Reading a minibinder interface on General stress protein 26

The target is General stress protein 26 from Salegentibacter, possibly a single domain of it: MTNLVESIKTGMLITCLSDRPLNVVPMTTKKIDGEGNIWFLSRLDSSQNCNIAQEPEIQLLYSAPNNKEFISIYGMASISLNPEKLKELYHTSDDAWFTGLDDPNLTAIKVIPKQSYYWDEKRNNYADPFASDRIPEKDKIRTGEKGKLQL

The starting binder has 71 residues: SYSPYELFKLLEELAKDNPEVKFFLDMFYNFYDFIEEEIEDEEEKEELFEYIREIMEGVLYQYGGYDFPYH

Backbone model:
Amino acid sequence: MTNLVESIKTGMLITCLSDRPLNVVPMTTKKIDGEGNIWFLSRLDSSQNCNIAQEPEIQLLYSAPNNKEFISIYGMASISLNPEKLKELYHTSDDAWFTGLDDPNLTAIKVIPKQSYYWDEKRNNYADPFASDRIPEKDKIRTGEKGKLQL
Amino acid sequence: SYSPYELFKLLEELAKDNPEVKFFLDMFYNFYDFIEEEIEDEEEKEELFEYIREIMEGVLYQYGGYDFPYH
């Protein structure tokens, strides 16, 4: 359900999974690339960037209240400064958070999903939203493919 | 420790003045409803509720300054 993540747009990014309290921030999905990786823009000096540099394991949670849909994604995050990627992701709406493509705080977060689950009220079923075998078949929940929220 | 009801009440108060907390609160309600309705295994259900509780406590700490002793 790549389109579902893109349509919801804003999710909950949870970093520093080995520590308490958990660090939780809202993040707007900029793109899901052809390999199924999820991209965000993020400030270099943000808590999430600092946390990812120390511990790359993260959890993403997306929810669409009107449709009772949600997605749980466990993955590995990294920080990218690639100018071509930043140019691709950057929109004028991001001027609220950055001074433009030359902002020294402008970075991208790349998330490589390792396990994902979703729930869709309309079908009352779950399936791996990234048509991939990143999640071993035995770890998928057959009786509803309901999310494993902890991984 | 706080009950799930108490955690939701604290989040509701913060959400009055913070749209980001409102966003998280709506997600927590959706997760709570899903776990109650769709998870059949009681041990798995308890583990999922505890996970959601830890996330709720993280939001309360970051946005409300609440400090929760962790075990």
């Amino acid at each position: 359900m790549t389109n579902l993540v893109e349509s919801i747009k804003t999710g909950m990014l949870i970093t520093c999974l080995s520590d308490r309290p958990l660090n939780v921030v809202p993040m707007t999905t900029k793109k899901i690339d052809g390999e199924g990786n999820i991209w965000f823009l993020s400030r270099l000096d943000s808590s999430q960037n600092c946390n990812i540099a120390q511990e790359p394991e993260i959890q993403l949670l997306y929810s669409a209240p009107n449709n009772k849909e949600f997605i749980s994604i466990y993955g590995m995050a990294s920080i990218s400064l690639n100018p071509e990627k930043l140019k691709e992701l950057y929109h004028t709406s991001d001027d609220a958070w950055f001074t433009g493509l030359d902002d020294p705080n402008l970075t991208a977060i790349k998330v490589i999903p390792k396990q994902s689950y979703y729930w869709d009220e309309k079908r009352n079923n779950y399936a791996d939203p990234f048509a991939s075998d990143r999640i071993p078949e035995k770890d998928k929940i057959r009786t509803g493919e309901k999310g494993k929220l902890q991984l | 420790s706080y009950s799930p009801y108490e955690l939701f009440k604290l989040l509701e108060e913060l959400a009055k003045d913070n749209p980001e907390v409102k966003f998280f609160l709506d997600m927590f309600y959706n997760f709570y409803d899903f776990i109650e309705e769709e998870i059949e295994d009681e041990e798995e259900k308890e583990e999922l509720f505890e996970y959601i509780r830890e996330i709720m406590e993280g939001v309360l700490y970051q946005y409300g300054g609440y400090d929760f002793p962790y075990h």

The site is a set of target strands with adjoining loops. The binder's helix 2 lies across target residues T10, M12, P26, L61, S63, F70 and W119, while helix 3 meets target I14, N23 and V24 and the loop residues R20 and P21. All structures and binding effects here are inferred by computation, and none has been measured. Every substitution is in the binder and is made on the current lead, the best design up to that point.

Problem 1. What does F24M, in helix 2, do to the starting design?

Solution. Predicted binding is stronger, and the variant becomes the current lead. The phenylalanine lies against target M12, V24, V25 and P26, whereas methionine keeps only M12 and P26. The binder resettles, and its Q62 loses packing against target N23 and V24. The contacts do not explain the gain, though a flexible chain may fit this nonpolar patch more easily than a ring.

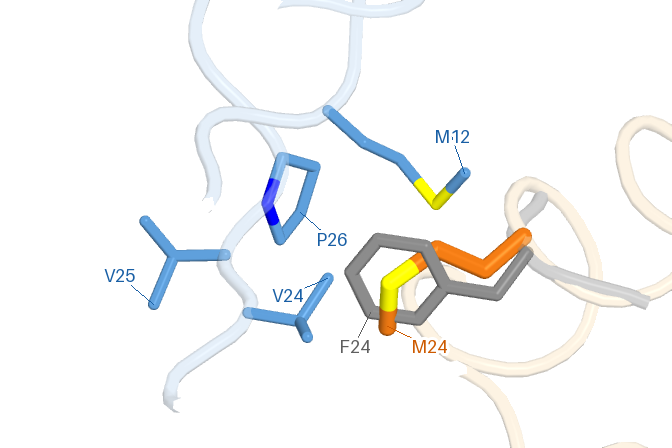
F24M near target M12, V24, V25 and P26, with the old side chain gray, the new one orange and target residues blue. Dashes in these pictures mark polar contacts in a single prediction; the text counts only contacts that most of the models share.

Problem 2. How does E44I + H71F, in helix 3 and the tail, compare?

Solution. It ranks about the same, so neither substitution is kept. Binder E44 only grazes target K146, and H71 only grazes target R20. Their replacements find no stable partner, and binder M27 loses target L61. Greasier side chains seem to offer little at these margins.

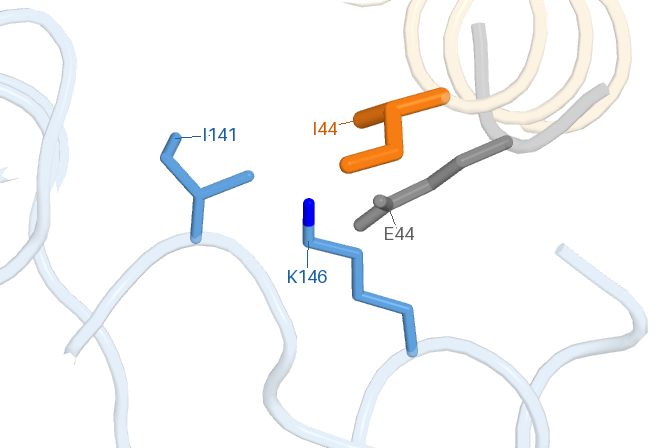
E44I beside target I141 and K146.

Problem 3. What follows from M27V + D41S?

Solution. The pair ranks higher and is carried forward. In helix 2, methionine reaches target M12, L61, Y62 and S63, while valine keeps M12 and S63. Loop position 41 has no lasting contact either way. Binder F31 and L48 now reach target W119, and F34 reaches target K68. The shorter valine may let the helix nestle closer, but the trial cannot divide the credit.

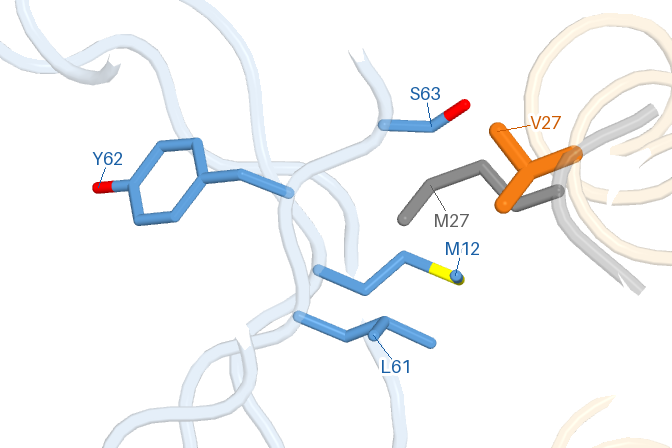
M27V with target M12, L61, Y62 and S63.

Problem 4. How does F34M + E40K fare?

Solution. Predicted binding is much weaker. The helix 2 ring of F34 spans target K68, F70, W119, D120 and E121, and methionine retains just F70 and W119. The binder moves, and its N30 loses a hydrogen bond to target N67. Loop position 40 makes no stable contact in either form, so loss of the broad aromatic face is the likelier cause.

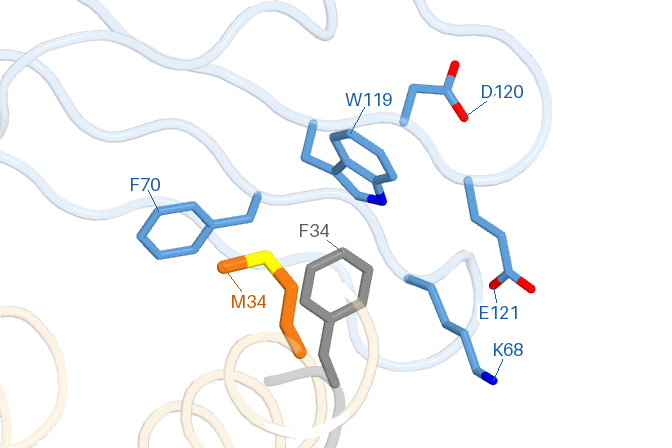
F34M with target K68, F70, W119, D120 and E121.

Problem 5. What is the effect of E20W + L48M + E57Y + Y63W?

Solution. The variant ranks far lower. In helix 2, W20 touches target P26 just as the glutamate does. In helix 3, M48 keeps target W119 but drops L149, and Y57 loses a faint contact with target P21. Binder W63 improves on the tyrosine's glancing contacts, resting on target P26 and hydrogen bonding to the V24 backbone. The contacts do not account for so large a fall, and no single substitution can be blamed.

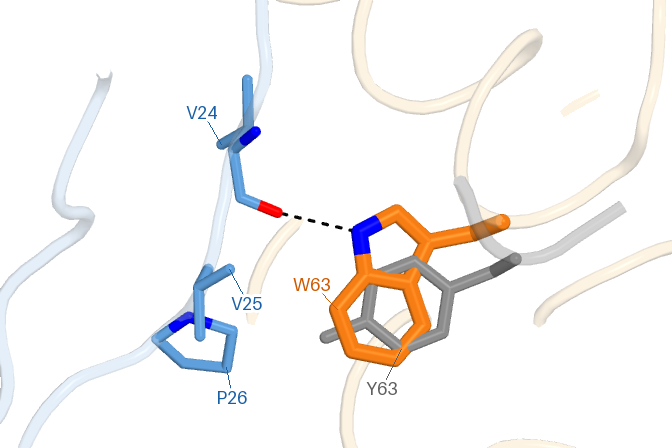
Y63W with target V24, V25 and P26.

Problem 6. What happens with Y51F + V59I, both in helix 3?

Solution. Predicted binding is far weaker. Binder Y51 hydrogen bonds to target Q59 and S72 and lies against L61 and L151. Phenylalanine finds target I14, Q59, L149 and L151, but without a hydroxyl it forms neither bond. Binder I59 meets target V24 as valine does, while helix 2 loses target N67 and K68. The missing hydroxyl is a plausible cause, although the bulkier isoleucine may contribute.

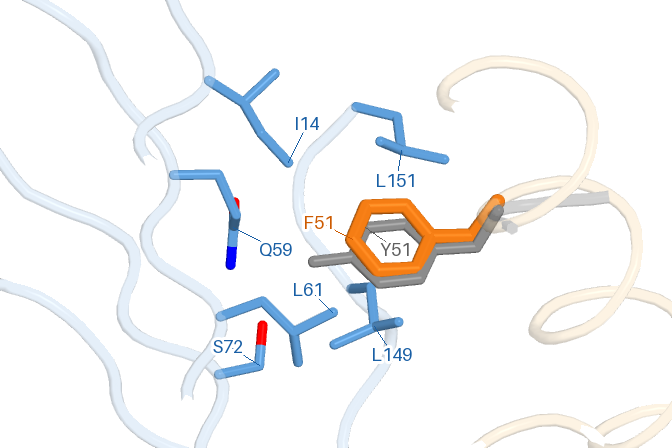
Y51F with target I14, Q59, L61, S72, L149 and L151.

Problem 7. What does E38G, in helix 2, do?

Solution. It ranks lower. Binder E38 rests against target E121, and glycine removes both the contact and the closeness of like charges. Binder N30 also loses its bond to target N67, and F31 loses target L61. Glycine tends to loosen helices, which may outweigh any relief from repulsion.

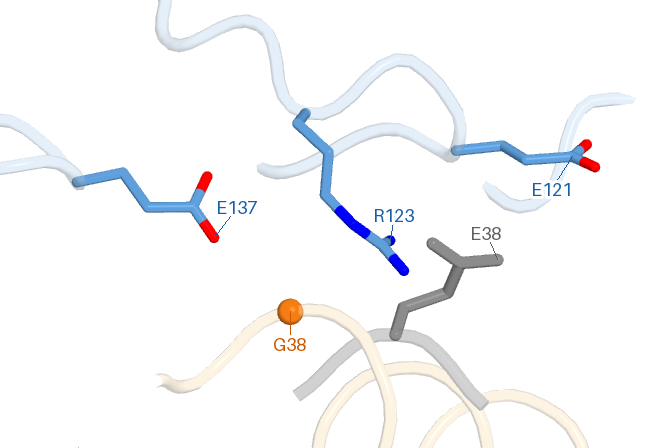
E38G near target E121, R123 and E137.

Problem 8. Where does E20D + N30D + L48Q + I55V stand?

Solution. It ranks much lower. In helix 2, D20 still touches target P26, while D30 trades target N67 for a hydrogen bond to S63 and contact with P65 and F70. In helix 3, polar Q48 gives up target W119 and L149, and V55 keeps target I14 and V24 while adding L22. The binder shifts, and its F34 loses target K68 and D120. Losing the leucine's nonpolar contacts may matter, but it is not tested alone.

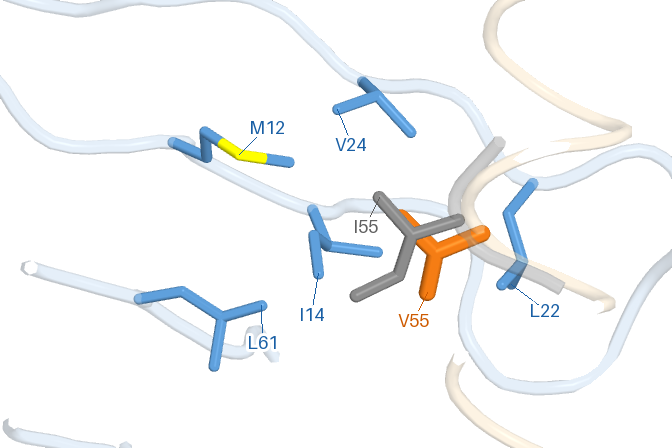
I55V with target M12, I14, L22, V24 and L61.

Problem 9. What comes of F34Y + E44K + G58K + Y70F?

Solution. Predicted binding is much weaker, and the variant cannot be placed reliably on the target. In the current lead, F34 sits against target F70, W119 and their neighbors, E44 brushes target W119, G58 brushes target P21 and L22, and the tail's Y70 lies on target R20 and P21. An added hydroxyl at 34 or a long lysine at 58 could crowd the interface, but without trustworthy new contacts this is conjecture.

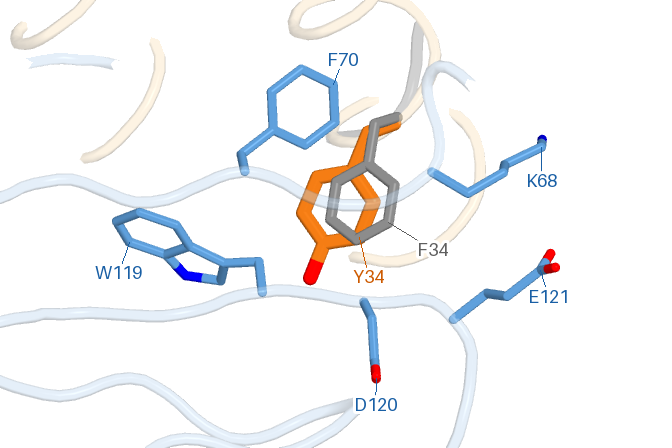
F34Y, laid onto the earlier design's pose, with target K68, F70, W119, D120 and E121.

Problem 10. How does D26G, in helix 2, compare?

Solution. The design ranks lower. Neither residue holds a contact with the target. Binder M24 gains target V24, while F34 loses target K68. The cost is probably indirect, with glycine destabilizing the helix that presents so much of the interface.

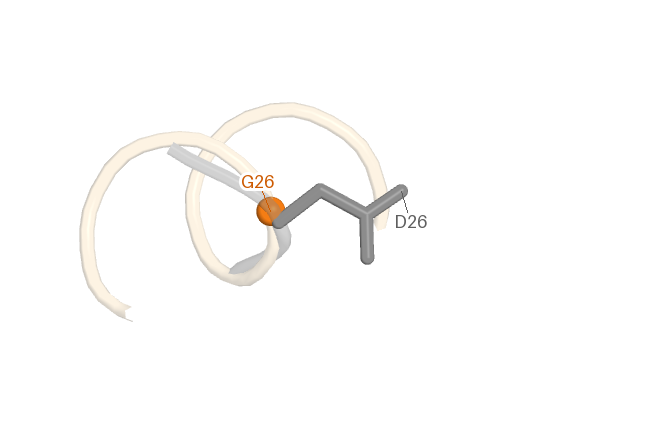
D26G, with no target residue near enough to draw.

Problem 11. What is the result of F34M + Y63M?

Solution. Predicted binding is far weaker. Methionine at 34 again keeps only target F70 and W119. In helix 3, binder Y63 skims target V24, V25 and P26, and M63 skims just P26. The binder repositions, its F23 leaving target P26 and its N30 leaving target N67. Two large drops now share F34M, strengthening the suspicion that the ring matters.

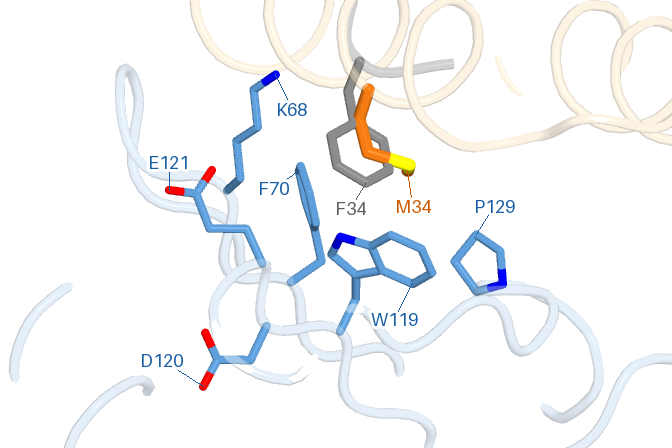
F34M with target K68, F70, W119, D120, E121 and P129.

Problem 12. How does F23L + V59L + Y61W + Q62N fare?

Solution. It ranks far lower. In helix 2, F23 covers target T10 and P26, but leucine hardly reaches T10. In helix 3, L59 loosens the valine's contact with target V24, W61 keeps target P21, and N62 exchanges a hydrogen bond to target N23 for one to the V24 backbone. The binder shifts, pulling its M24 from target P26 and V27 from target M12. Poorer nonpolar packing is a reasonable explanation for the combined loss.

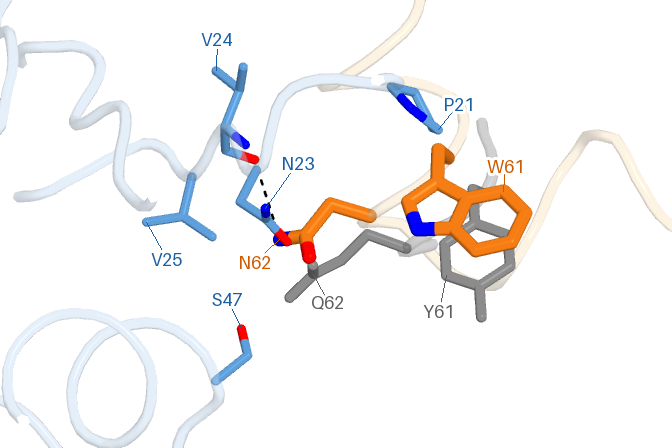
Q62N and Y61W with target P21, N23, V24, V25 and S47.

Problem 13. What does F28L + E37N + E40K + E54D do?

Solution. Predicted binding is stronger, and this becomes the current lead. In helix 2, L28 keeps the phenylalanine's contact with target M12, while N37 gives up a salt bridge to target K68. Loop position 40 stays clear of the target, and D54 in helix 3 preserves the salt bridge to target R20. Binder M24 gains target V24 and V25, and V27 gains target L61. The smaller leucine may allow snugger packing, though no substitution is isolated. The presence of E40K here further implicates F34M in trial 4.

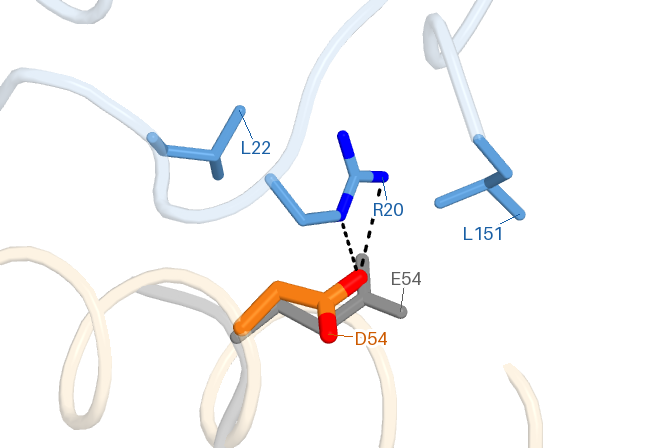
E54D with target R20, L22 and L151.

Problem 14. What happens with D26G + E38G on this lead?

Solution. The pair ranks lower, as each does singly on the previous lead. Position 26 still has no stable partner, and G38 abandons target E121. Binder N30 loses its bond to target N67, F34 loses target D120, and L48 loses target W119. This is consistent with glycine loosening helix 2.

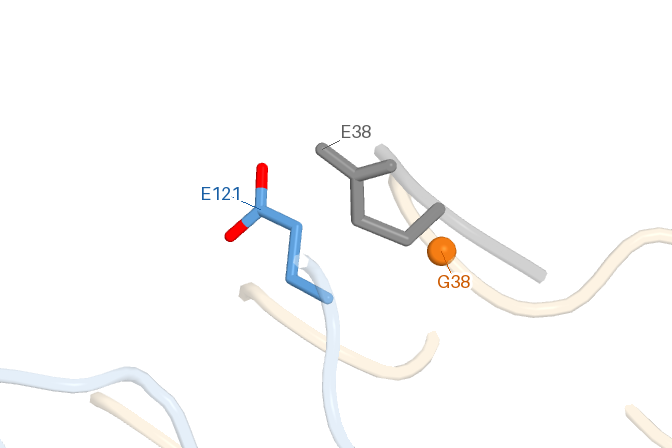
E38G beside target E121.

Problem 15. What is the effect of N30A, in helix 2?

Solution. Predicted binding is essentially unchanged, and the current lead stays. Alanine still touches target N67 and F70 but cannot make the asparagine's hydrogen bond to N67. That bond appears dispensable, or is offset by alanine's preference for helices, so its loss in earlier trials may be more symptom than cause.

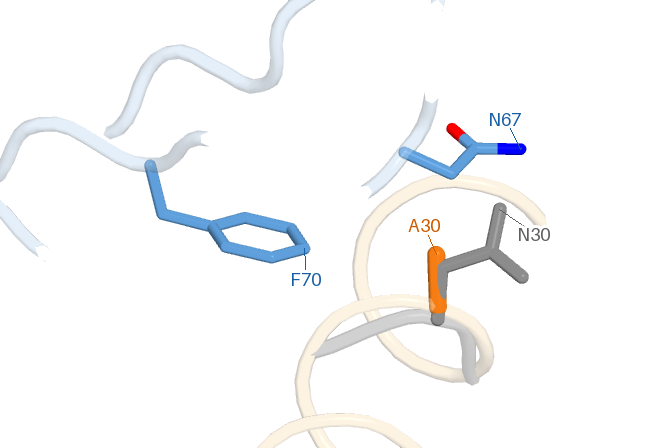
N30A with target N67 and F70.

Problem 16. How does F31Y, in helix 2, compare?

Solution. Predicted binding is weaker. Binder F31 sits among target L61, F70 and W119, and tyrosine loses W119. The binder moves, its V27 leaving target L61 and its F34 leaving target F70 and D120, despite some new contacts elsewhere. The only addition is a hydroxyl, which probably fits badly in these nonpolar surroundings.

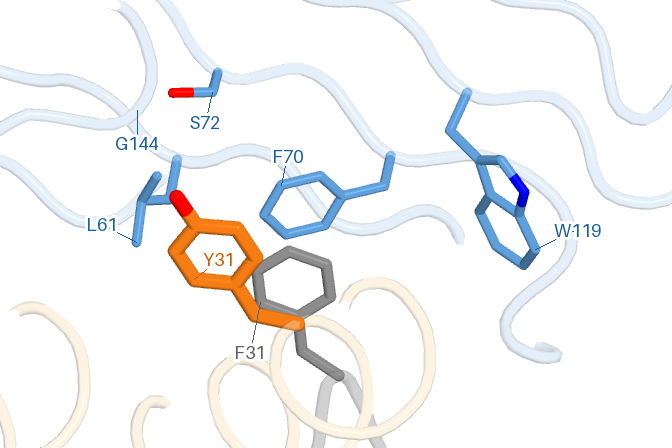
F31Y with target L61, F70, S72, W119 and G144.

Problem 17. Where does F23Q + F34H + Q62V + Y63I stand?

Solution. It ranks much lower. In helix 2, Q23 hydrogen bonds to target T10 but leaves P26, and H34 keeps only target W119. In helix 3, V62 touches target N23 but cannot make the glutamine's bonds to N23 and the V24 backbone, while I63 merely brushes target P26. The binder also shifts. Smaller nonpolar surfaces and lost hydrogen bonds may both contribute.

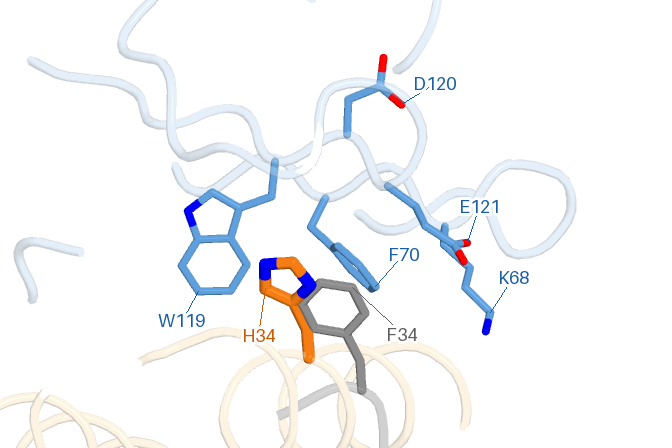
F34H with target K68, F70, W119, D120 and E121.

Problem 18. What does E47F, in helix 3, do?

Solution. It ranks about level and is not kept. The glutamate has no lasting partner, whereas phenylalanine reaches target L149, and binder E44 gains a hydrogen bond to target W119. The contacts do not show why these additions bring no benefit.

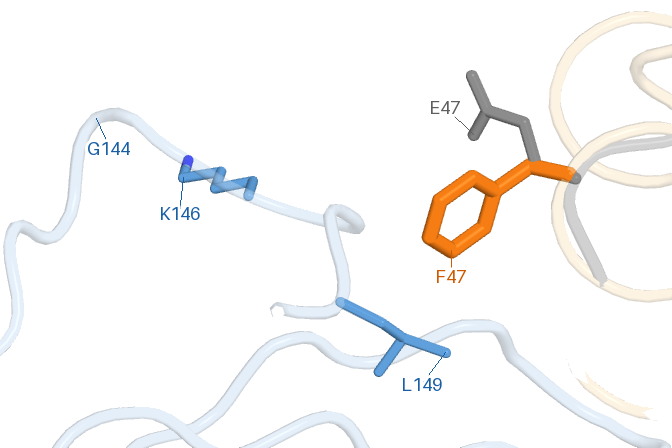
E47F with target G144, K146 and L149.

The best design overall comes from trial 13. It carries F24M + M27V + F28L + E37N + E40K + D41S + E54D, ranks far higher than the start and has a confidently predicted interface: SYSPYELFKLLEELAKDNPEVKFMLDVLYNFYDFIENEIKSEEEKEELFEYIRDIMEGVLYQYGGYDFPYH

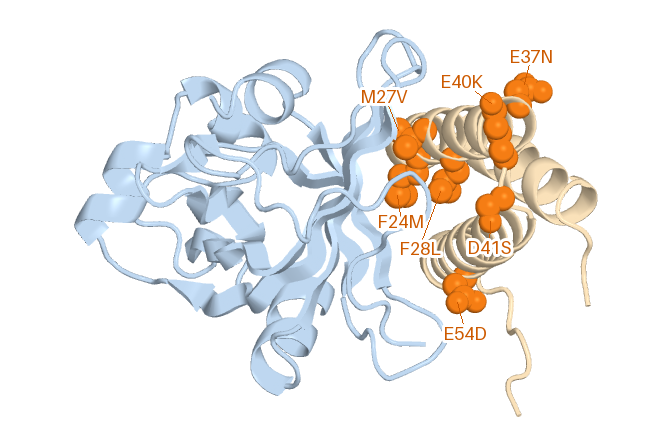
The final complex, with the target pale blue, the binder pale orange and side chains that differ from the start as orange spheres.

The predictions favor a nonpolar face on helix 2, with moderately sized side chains around target M12: methionine at binder position 24 and, on evidence from combined substitutions, valine at 27 and leucine at 28. They favor phenylalanine at 31 and 34 against target F70 and W119, and at 23 over target T10 and P26, although only 31 is tested alone.

On helix 3, the higher-ranking designs keep leucine at 48 against target W119, a tyrosine at 51 that bonds to target S72, and an acid at 54 paired with target R20. Binder I55 and V59 cover target V24, Y61 rests on target P21, and Q62 bonds to target N23 and the V24 backbone. These preferences are tentative, since the positions change only in groups.

The predictions argue against glycine at binder positions 26 and 38, a hydroxyl at 31, and probably any of the tested replacements for F34. Extra hydrophobic groups at 44, 47 and 71 bring no computed gain, and the hydrogen bond from position 30 appears optional.